# Side-chain replacements in a nanobody against a CsbD family protein

The target was a CsbD family protein from an unclassified Hahella, possibly a single domain of it.

Target sequence: MTPQQQTQSASIDAIKGKWNQHVGAAKVAWGKLTEDEILKSEGNAQKLAGLVQERYALTRDEADEQVKGFLDKCKS

Starting nanobody (VHH), numbered sequentially along the chain: QVQLQESGGGLVQPGGSLRLSCAASGTDISYNFLGWYRQAPGKERELVASITGYDTTYYAESVEGRFTISRDNVKNTLYLQMNSLKPEDTAMYYCRDFDEGSWGQGTQVTVSS

Predicted starting complex, target first:
Amino acid sequence: MTPQQQTQSASIDAIKGKWNQHVGAAKVAWGKLTEDEILKSEGNAQKLAGLVQERYALTRDEADEQVKGFLDKCKS
Amino acid sequence: QVQLQESGGGLVQPGGSLRLSCAASGTDISYNFLGWYRQAPGKERELVASITGYDTTYYAESVEGRFTISRDNVKNTLYLQMNSLKPEDTAMYYCRDFDEGSWGQGTQVTVSS
Repeated sequence: MTPQQQTQSASIDAIKGKWNQHVGAAKVAWGKLTEDEILKSEGNAQKLAGLVQERYALTRDEADEQVKGFLDKCKS
Repeated sequence: QVQLQESGGGLVQPGGSLRLSCAASGTDISYNFLGWYRQAPGKERELVASITGYDTTYYAESVEGRFTISRDNVKNTLYLQMNSLKPEDTAMYYCRDFDEGSWGQGTQVTVSS
């Protein structure tokens, strides 16, 4: 069983290979995050949501949905 | 120094619409992470909608499809268009600038028949 693979969706997997191209957009979206920590997240939704949650004092659900919306926009 | 001033609340019948405004002064909100919260009597304040500097949006499930967050950078103003209002939407609505950590004073929205 690899539920983490199937539940991350194809859109998230597609982002991992191109994350460097989206670091600038993420910096614009969340100005309190540094470029370095965005880069190190490698487009991983859980890591990025954790940064957003911590930096902006959001609930986890709020951070997860923000990040999901951002990553979905990145694949378009 | 930073001031956020909400307006546009009021009494409306179910199914009606309102547009809330949040005018900012003391800061330029272009490309800021902004949001609208609400707090009904006896409940915790909850995030209703947010918009990032990259214009990605979030909506709470209870308002998805009915509310639209937007920003006018020329007027330095954040908006919340609320359609198909329900009694459950009755609350004090607050805008927040997440980058500045600022809150407005709130505007009351009351939905009743």

All structures and binding effects described here were computed, not measured.

## 1. Position 98

The first mutant changed F to Y at position 98, in CDR3. The phenylalanine had packed on target Y56 and L58 and made a backbone hydrogen bond to target K32. Checked in silico, the replacement looked like an upgrade.

Tyrosine kept the packing and traded the K32 bond for one to target E62, probably through its added hydroxyl. Binder S50 and T56 also gained hydrogen bonds, to target E62 and Q66 respectively. This mutant became the working design.

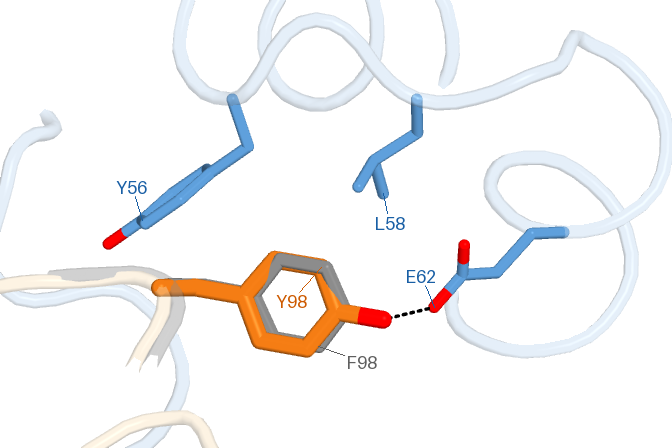
F to Y at position 98 beside target Y56, L58 and E62, with the old side chain gray, the new one orange and target residues blue. Only one of the repeated predictions is pictured each time, with dashes for its possible hydrogen bonds; some don't hold up in repeat predictions, and the text doesn't count them.

## 2. Positions 33 and 58

This mutant combined F to L at position 33 (CDR1) with Y to N at position 58 (CDR2). F33 had rested on target W30, Y56 and L58, and Y58 on target E62, E65 and Q66. The pair seemed to hurt predicted binding.

No reliable complex emerged. Removing two rings with nothing to fill the space may have left the interface underpacked.

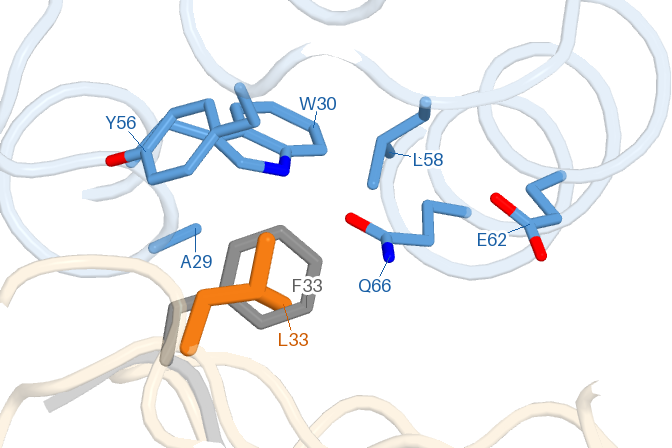
F to L at position 33, with target residues including W30, Y56 and L58.

## 3. Position 52

Next came T to N at position 52, in CDR2, where threonine had touched target A29 and W30. Predicted target engagement was comparable to that of the working design.

Asparagine kept A29, left W30 and hydrogen-bonded to target Q66, while binder T56 lost its own bond to Q66. Gains and losses apparently cancelled, and the replacement was not kept.

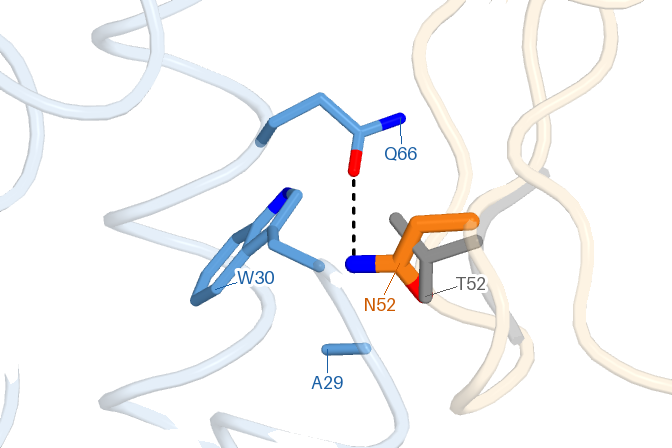
T to N at position 52, with target A29, W30 and Q66.

## 4. Positions 31 and 33

Two CDR1 replacements came together, Y to N at position 31 and F to L at position 33. Y31 had packed on target V28, and F33 on target W30, Y56 and L58. Scoring suggested poorer binding.

The binder's placement became uncertain. Uncompensated loss of aromatic surface was again plausible, though neither replacement was tested alone.

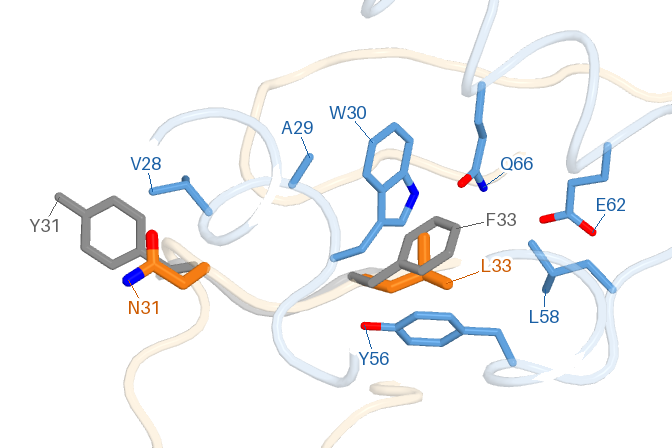
Y to N at position 31 and F to L at position 33, with target residues including V28, W30, Y56 and L58.

## 5. Position 50

The replacement was S to R at position 50, in CDR2, where serine had hydrogen-bonded to target E62 and Q66. Per the model, it probably impaired recognition severely.

No dependable pose was found. Arginine can pair with glutamate, but it may have lacked room in this design, which still carried the bulky F33 and Y58.

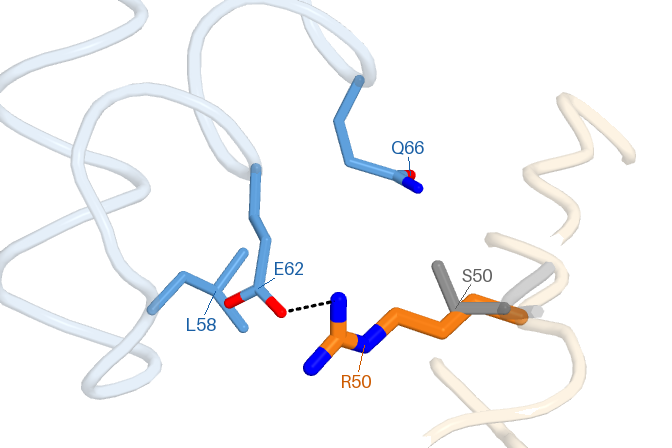
S to R at position 50, with target L58, E62 and Q66.

## 6. Position 99

This mutant carried D to R at position 99, in CDR3. The aspartate had hydrogen-bonded to target Y56. In silico, it looked like a major downgrade.

The model could not settle on a complex. Reversing the charge near target K32 may have turned attraction into repulsion.

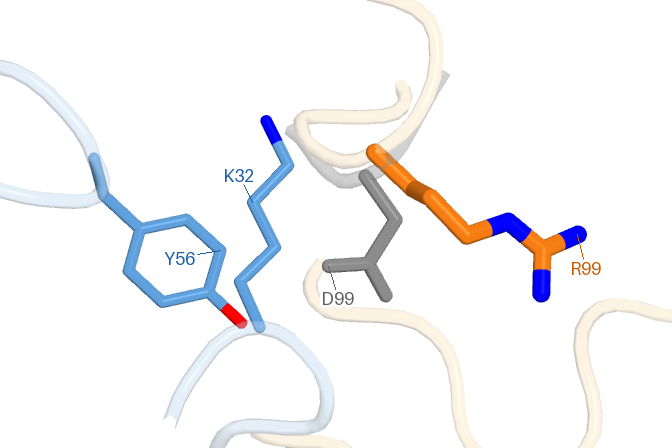
D to R at position 99, laid onto the earlier design's pose, with target K32 and Y56.

## 7. Positions 54 and 98

Y to L at position 54 (CDR2) accompanied Y to L at position 98. Y54 had lain against target A25, V28, A29, F70 and K73, while Y98 had touched target Y56, L58 and E62. The change seemed to weaken predicted binding.

The pose was unresolved. Leucine offers neither a broad ring nor a hydroxyl, so either site could have suffered.

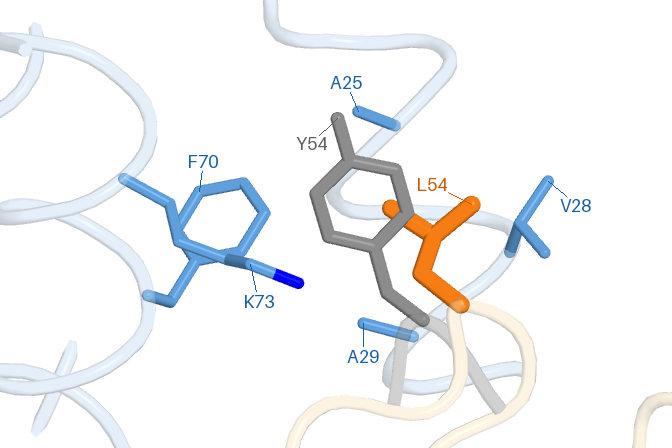
Y to L at position 54, with target A25, V28, A29, F70 and K73.

## 8. Position 50

Here the replacement was S to K at position 50, removing the serine bonded to target E62 and Q66. Predicted engagement fell far below that of the working design.

As with arginine, no trustworthy pose resulted, consistent with a long side chain being crowded in these surroundings.

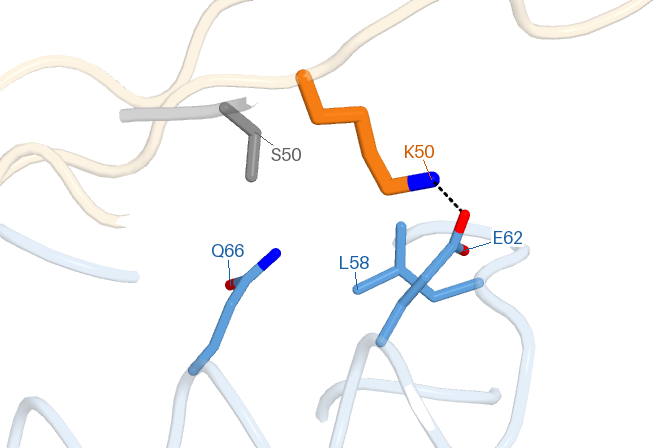
S to K at position 50, with target L58, E62 and Q66.

## 9. Position 54

The next mutant had Y to W at position 54, on the largely nonpolar patch of target A25, V28, A29, F70 and K73. Scoring suggested essentially unchanged binding.

Tryptophan kept those contacts and reached target C74, but binder S50 and T56 lost their bonds to target E62 and Q66, perhaps offsetting the gain. The working design kept its tyrosine.

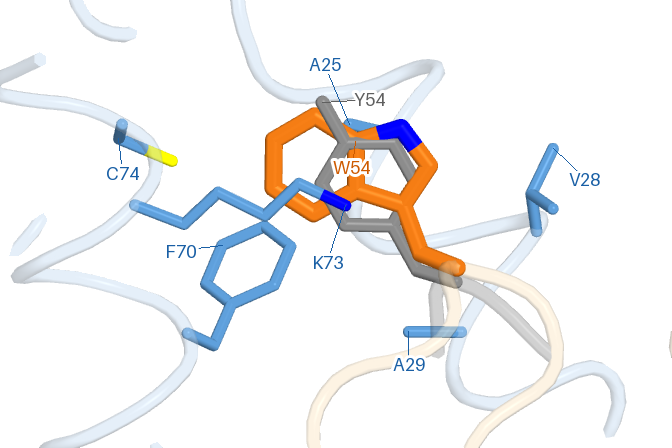
Y to W at position 54, with target A25, V28, A29, F70, K73 and C74.

## 10. Position 55

This mutant changed D to W at position 55, a CDR2 residue that had only grazed target K73. Per the model, recognition was probably badly impaired.

No convincing complex formed. So faint a contact did not explain this, though aspartate may have supported the loop's shape or complemented the lysine's charge.

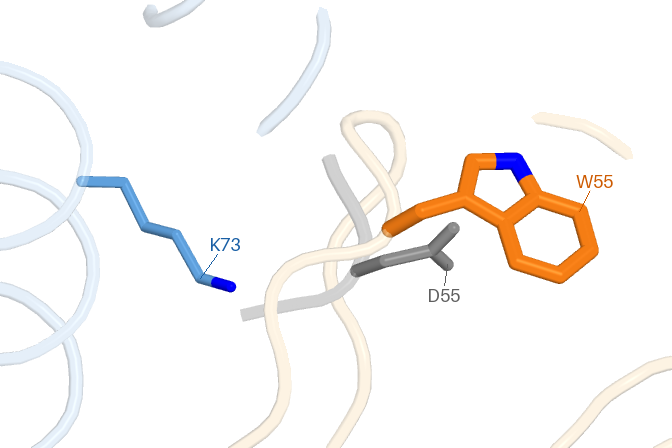
D to W at position 55, with target K73.

## 11. Positions 52 and 56

T to N at position 52 returned with T to I at position 56, both in CDR2. T52 had touched target A29 and W30, and T56 had packed on target F70 and hydrogen-bonded to target Q66. Checked computationally, the pair looked like an upgrade.

N52 bonded to Q66. I56 bonded to it through the backbone and packed on target Q66, G69, F70 and K73, while binder D99 lost its bond to target Y56. Since N52 alone had been neutral, isoleucine's wider nonpolar contact probably mattered, by itself or with N52. Both were carried forward.

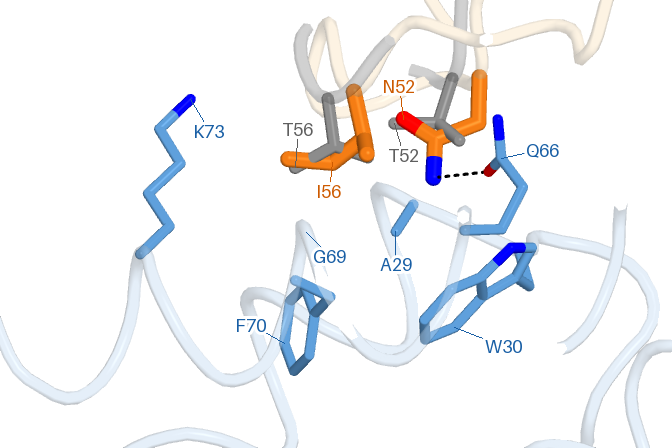
T to N at position 52 and T to I at position 56, with target A29, W30, Q66, G69, F70 and K73.

## 12. Position 98

Y to F at position 98 restored the original residue, replacing a tyrosine that packed on target Y56 and L58 and bonded to target E62. The reversal seemed to hurt predicted binding.

The packing survived, and bonds to target K32 and Y56 returned, but both position 98 and binder S50 lost their bonds to E62. This supported a role for the hydroxyl, and Y98 stayed.

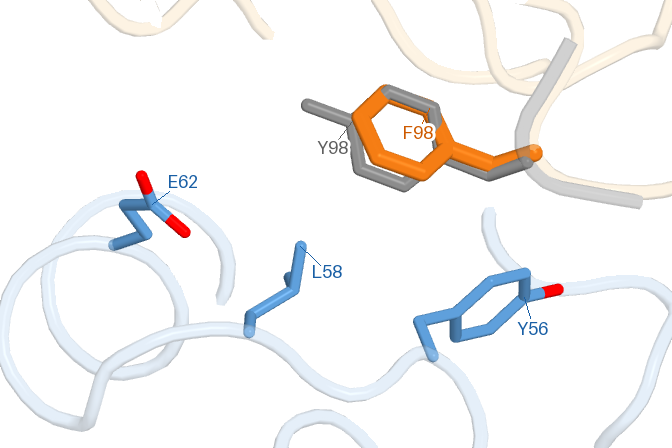
Y to F at position 98, with target Y56, L58 and E62.

## 13. Positions 52, 54 and 99

This mutant combined N to L at position 52, Y to F at position 54 and D to N at position 99. N52 had bonded to target Q66, Y54 had covered the patch around target F70, and D99 had brushed target K32 and Y56. Predicted engagement was sharply reduced.

The pose could not be established. An amide, a hydroxyl and a negative charge vanished together, so no single loss could be blamed.

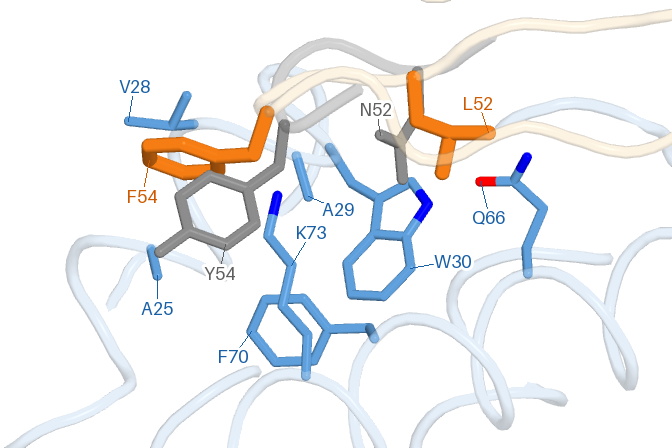
N to L at position 52 and Y to F at position 54, laid onto the earlier design's pose, with target residues including A29, Q66 and F70.

## 14. Positions 31 and 54

Y to N at position 31 was paired with Y to W at position 54. Both tyrosines had touched target V28, with Y54 also covering target A25, A29, F70 and K73. Scoring suggested better binding.

N31 only skimmed V28, while W54 extended to target C74. Tryptophan alone had been neutral in an earlier design, so the gain could not be assigned to it, but a smaller neighbor may have helped it settle. Both entered the working design.

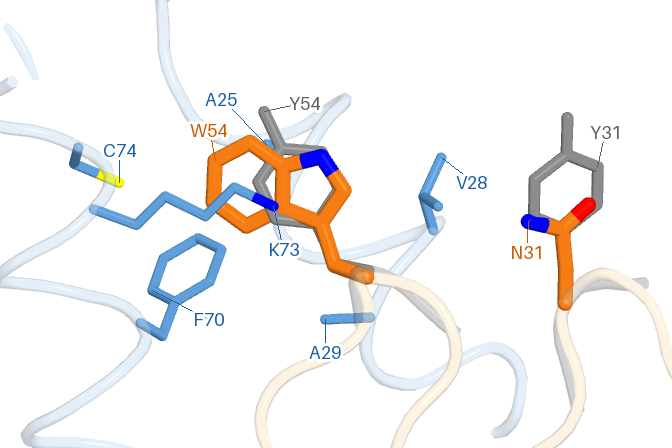
Y to N at position 31 and Y to W at position 54, with target A25, V28, A29, F70, K73 and C74.

## 15. Positions 33, 50 and 58

The replacements were F to L at position 33, S to R at position 50 and Y to N at position 58. F33 had packed on target W30, Y56, L58 and Q66, S50 had bonded to target E62, and Y58 had packed on target E62 and E65. Per the model, the combination probably enhanced recognition.

R50 formed a salt bridge with E62, L33 kept Y56 and L58, and N58 hydrogen-bonded to Q66. Binder N31 also gained a backbone bond to target G31.

Arginine alone and the other two as a pair had each been unfavorable earlier. The smaller residues plausibly made room that arginine then filled, although intervening replacements could also have contributed. All three were kept.

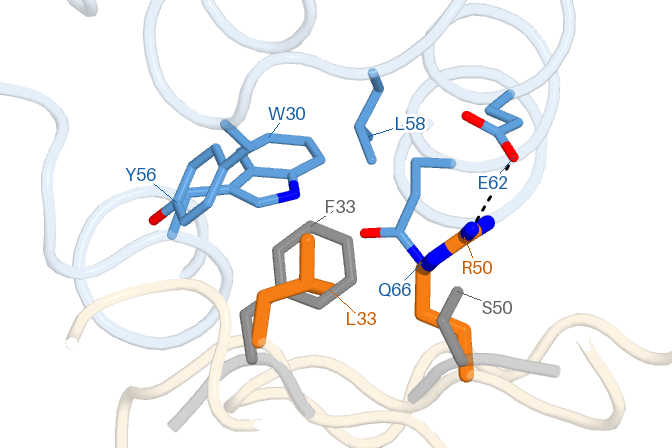
F to L at position 33 and S to R at position 50, with target W30, Y56, L58, E62 and Q66.

## 16. Position 28

This mutant had D to S at position 28, a CDR1 residue without steady target contact. In silico, it looked like a wash.

Serine made no lasting contact either, which probably explained the indifference. D28 remained.

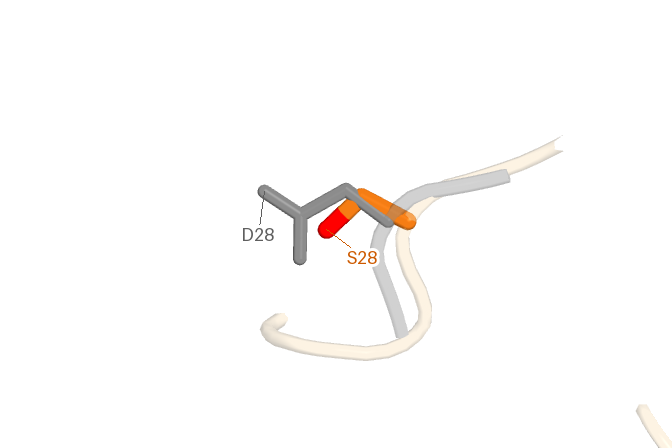
D to S at position 28, with no target residue near enough to draw.

## 17. Position 54

Next was W to F at position 54, where tryptophan had spanned target A25, V28, A29, F70, K73 and C74. The change seemed to hurt predicted binding greatly.

Phenylalanine lost only C74, and binder N52 stopped packing on target Q66. This did not fully explain the drop, since tyrosine had also missed C74. The site may prefer a larger ring bearing a polar group, and W54 stayed.

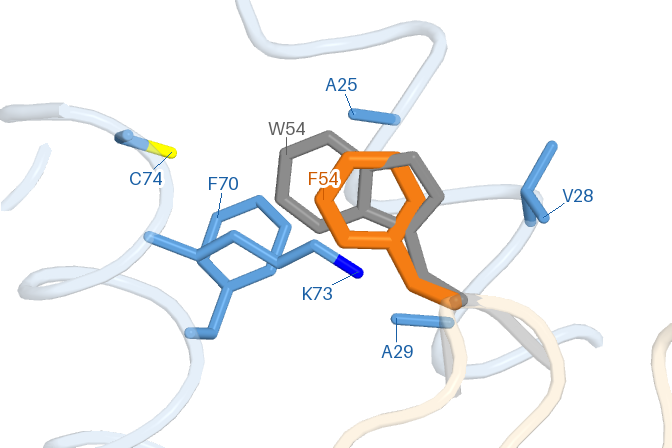
W to F at position 54, with target A25, V28, A29, F70, K73 and C74.

## 18. Positions 52 and 56

N to M at position 52 came with I to H at position 56. N52 had touched target A29 and bonded to target Q66, and I56 had packed on target G69, F70 and K73. Predicted engagement was far weaker than for the working design.

No credible pose remained. Methionine could not reproduce the amide's bonding, and histidine may have suited the nonpolar contact poorly, but their effects were not separated.

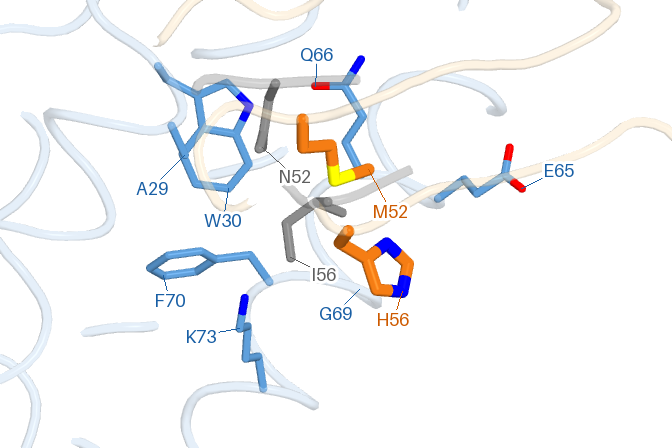
N to M at position 52 and I to H at position 56, with target residues including A29, Q66, G69 and F70.

## 19. Position 32

This mutant changed N to K at position 32, in CDR1, where asparagine had made no steady target contact. Scoring suggested better binding.

The new lysine made none either, but binder D99 gained a backbone hydrogen bond to target K32. The effect was presumably indirect, perhaps through loop positioning, and the contacts left its cause unclear. The replacement was kept.

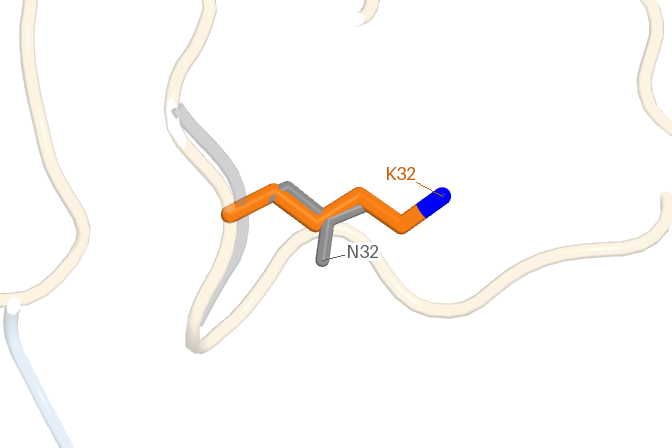
N to K at position 32, with no target residue near enough to draw.

## The resulting design

Mutant 19 was the best overall, with a confidently modelled interface and far better predicted binding than the start. It carried N31, K32, L33, R50, N52, W54, I56, N58 and Y98.

Final sequence: QVQLQESGGGLVQPGGSLRLSCAASGTDISNKLLGWYRQAPGKERELVARINGWDITNYAESVEGRFTISRDNVKNTLYLQMNSLKPEDTAMYYCRDYDEGSWGQGTQVTVSS

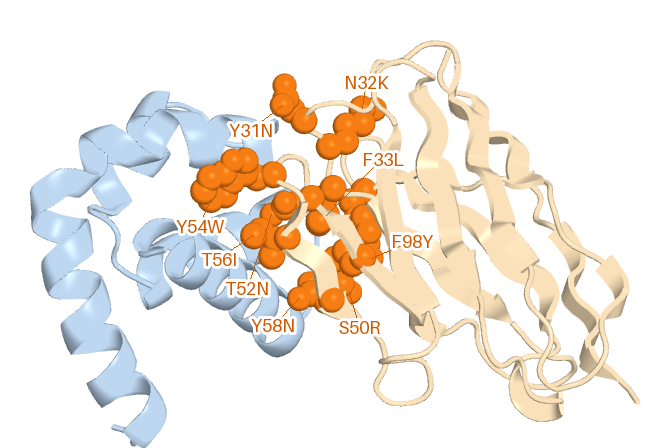
The final complex, with the target pale blue, the binder pale orange and side chains that differ from the start as orange spheres.

## What the predictions favored

CDR2 carried much of the interface. The predictions favored a large aromatic, finally tryptophan, at binder position 54 against the target patch of A25, V28, A29, F70, K73 and C74, with nonpolar isoleucine at 56 against target G69 and F70. Target Q66 suited hydrogen-bonding amides at binder 52 and 58. Target E62 suited arginine at binder 50, in a design with the smaller L33 and N58.

Binder L33 and Y98 covered target L58. Tyrosine was preferred to phenylalanine at 98, although its bond to target E62 was absent from the final model. Binder N31 met target V28 and G31, binder D99 met target K32, and lysine at binder 32 helped without steady contact.

The predictions argued against phenylalanine at binder 54, tryptophan at 55 and arginine at 99. They also disfavored a long basic residue at 50 while F33 and Y58 remained, and shrinking those rings while 50 was still serine.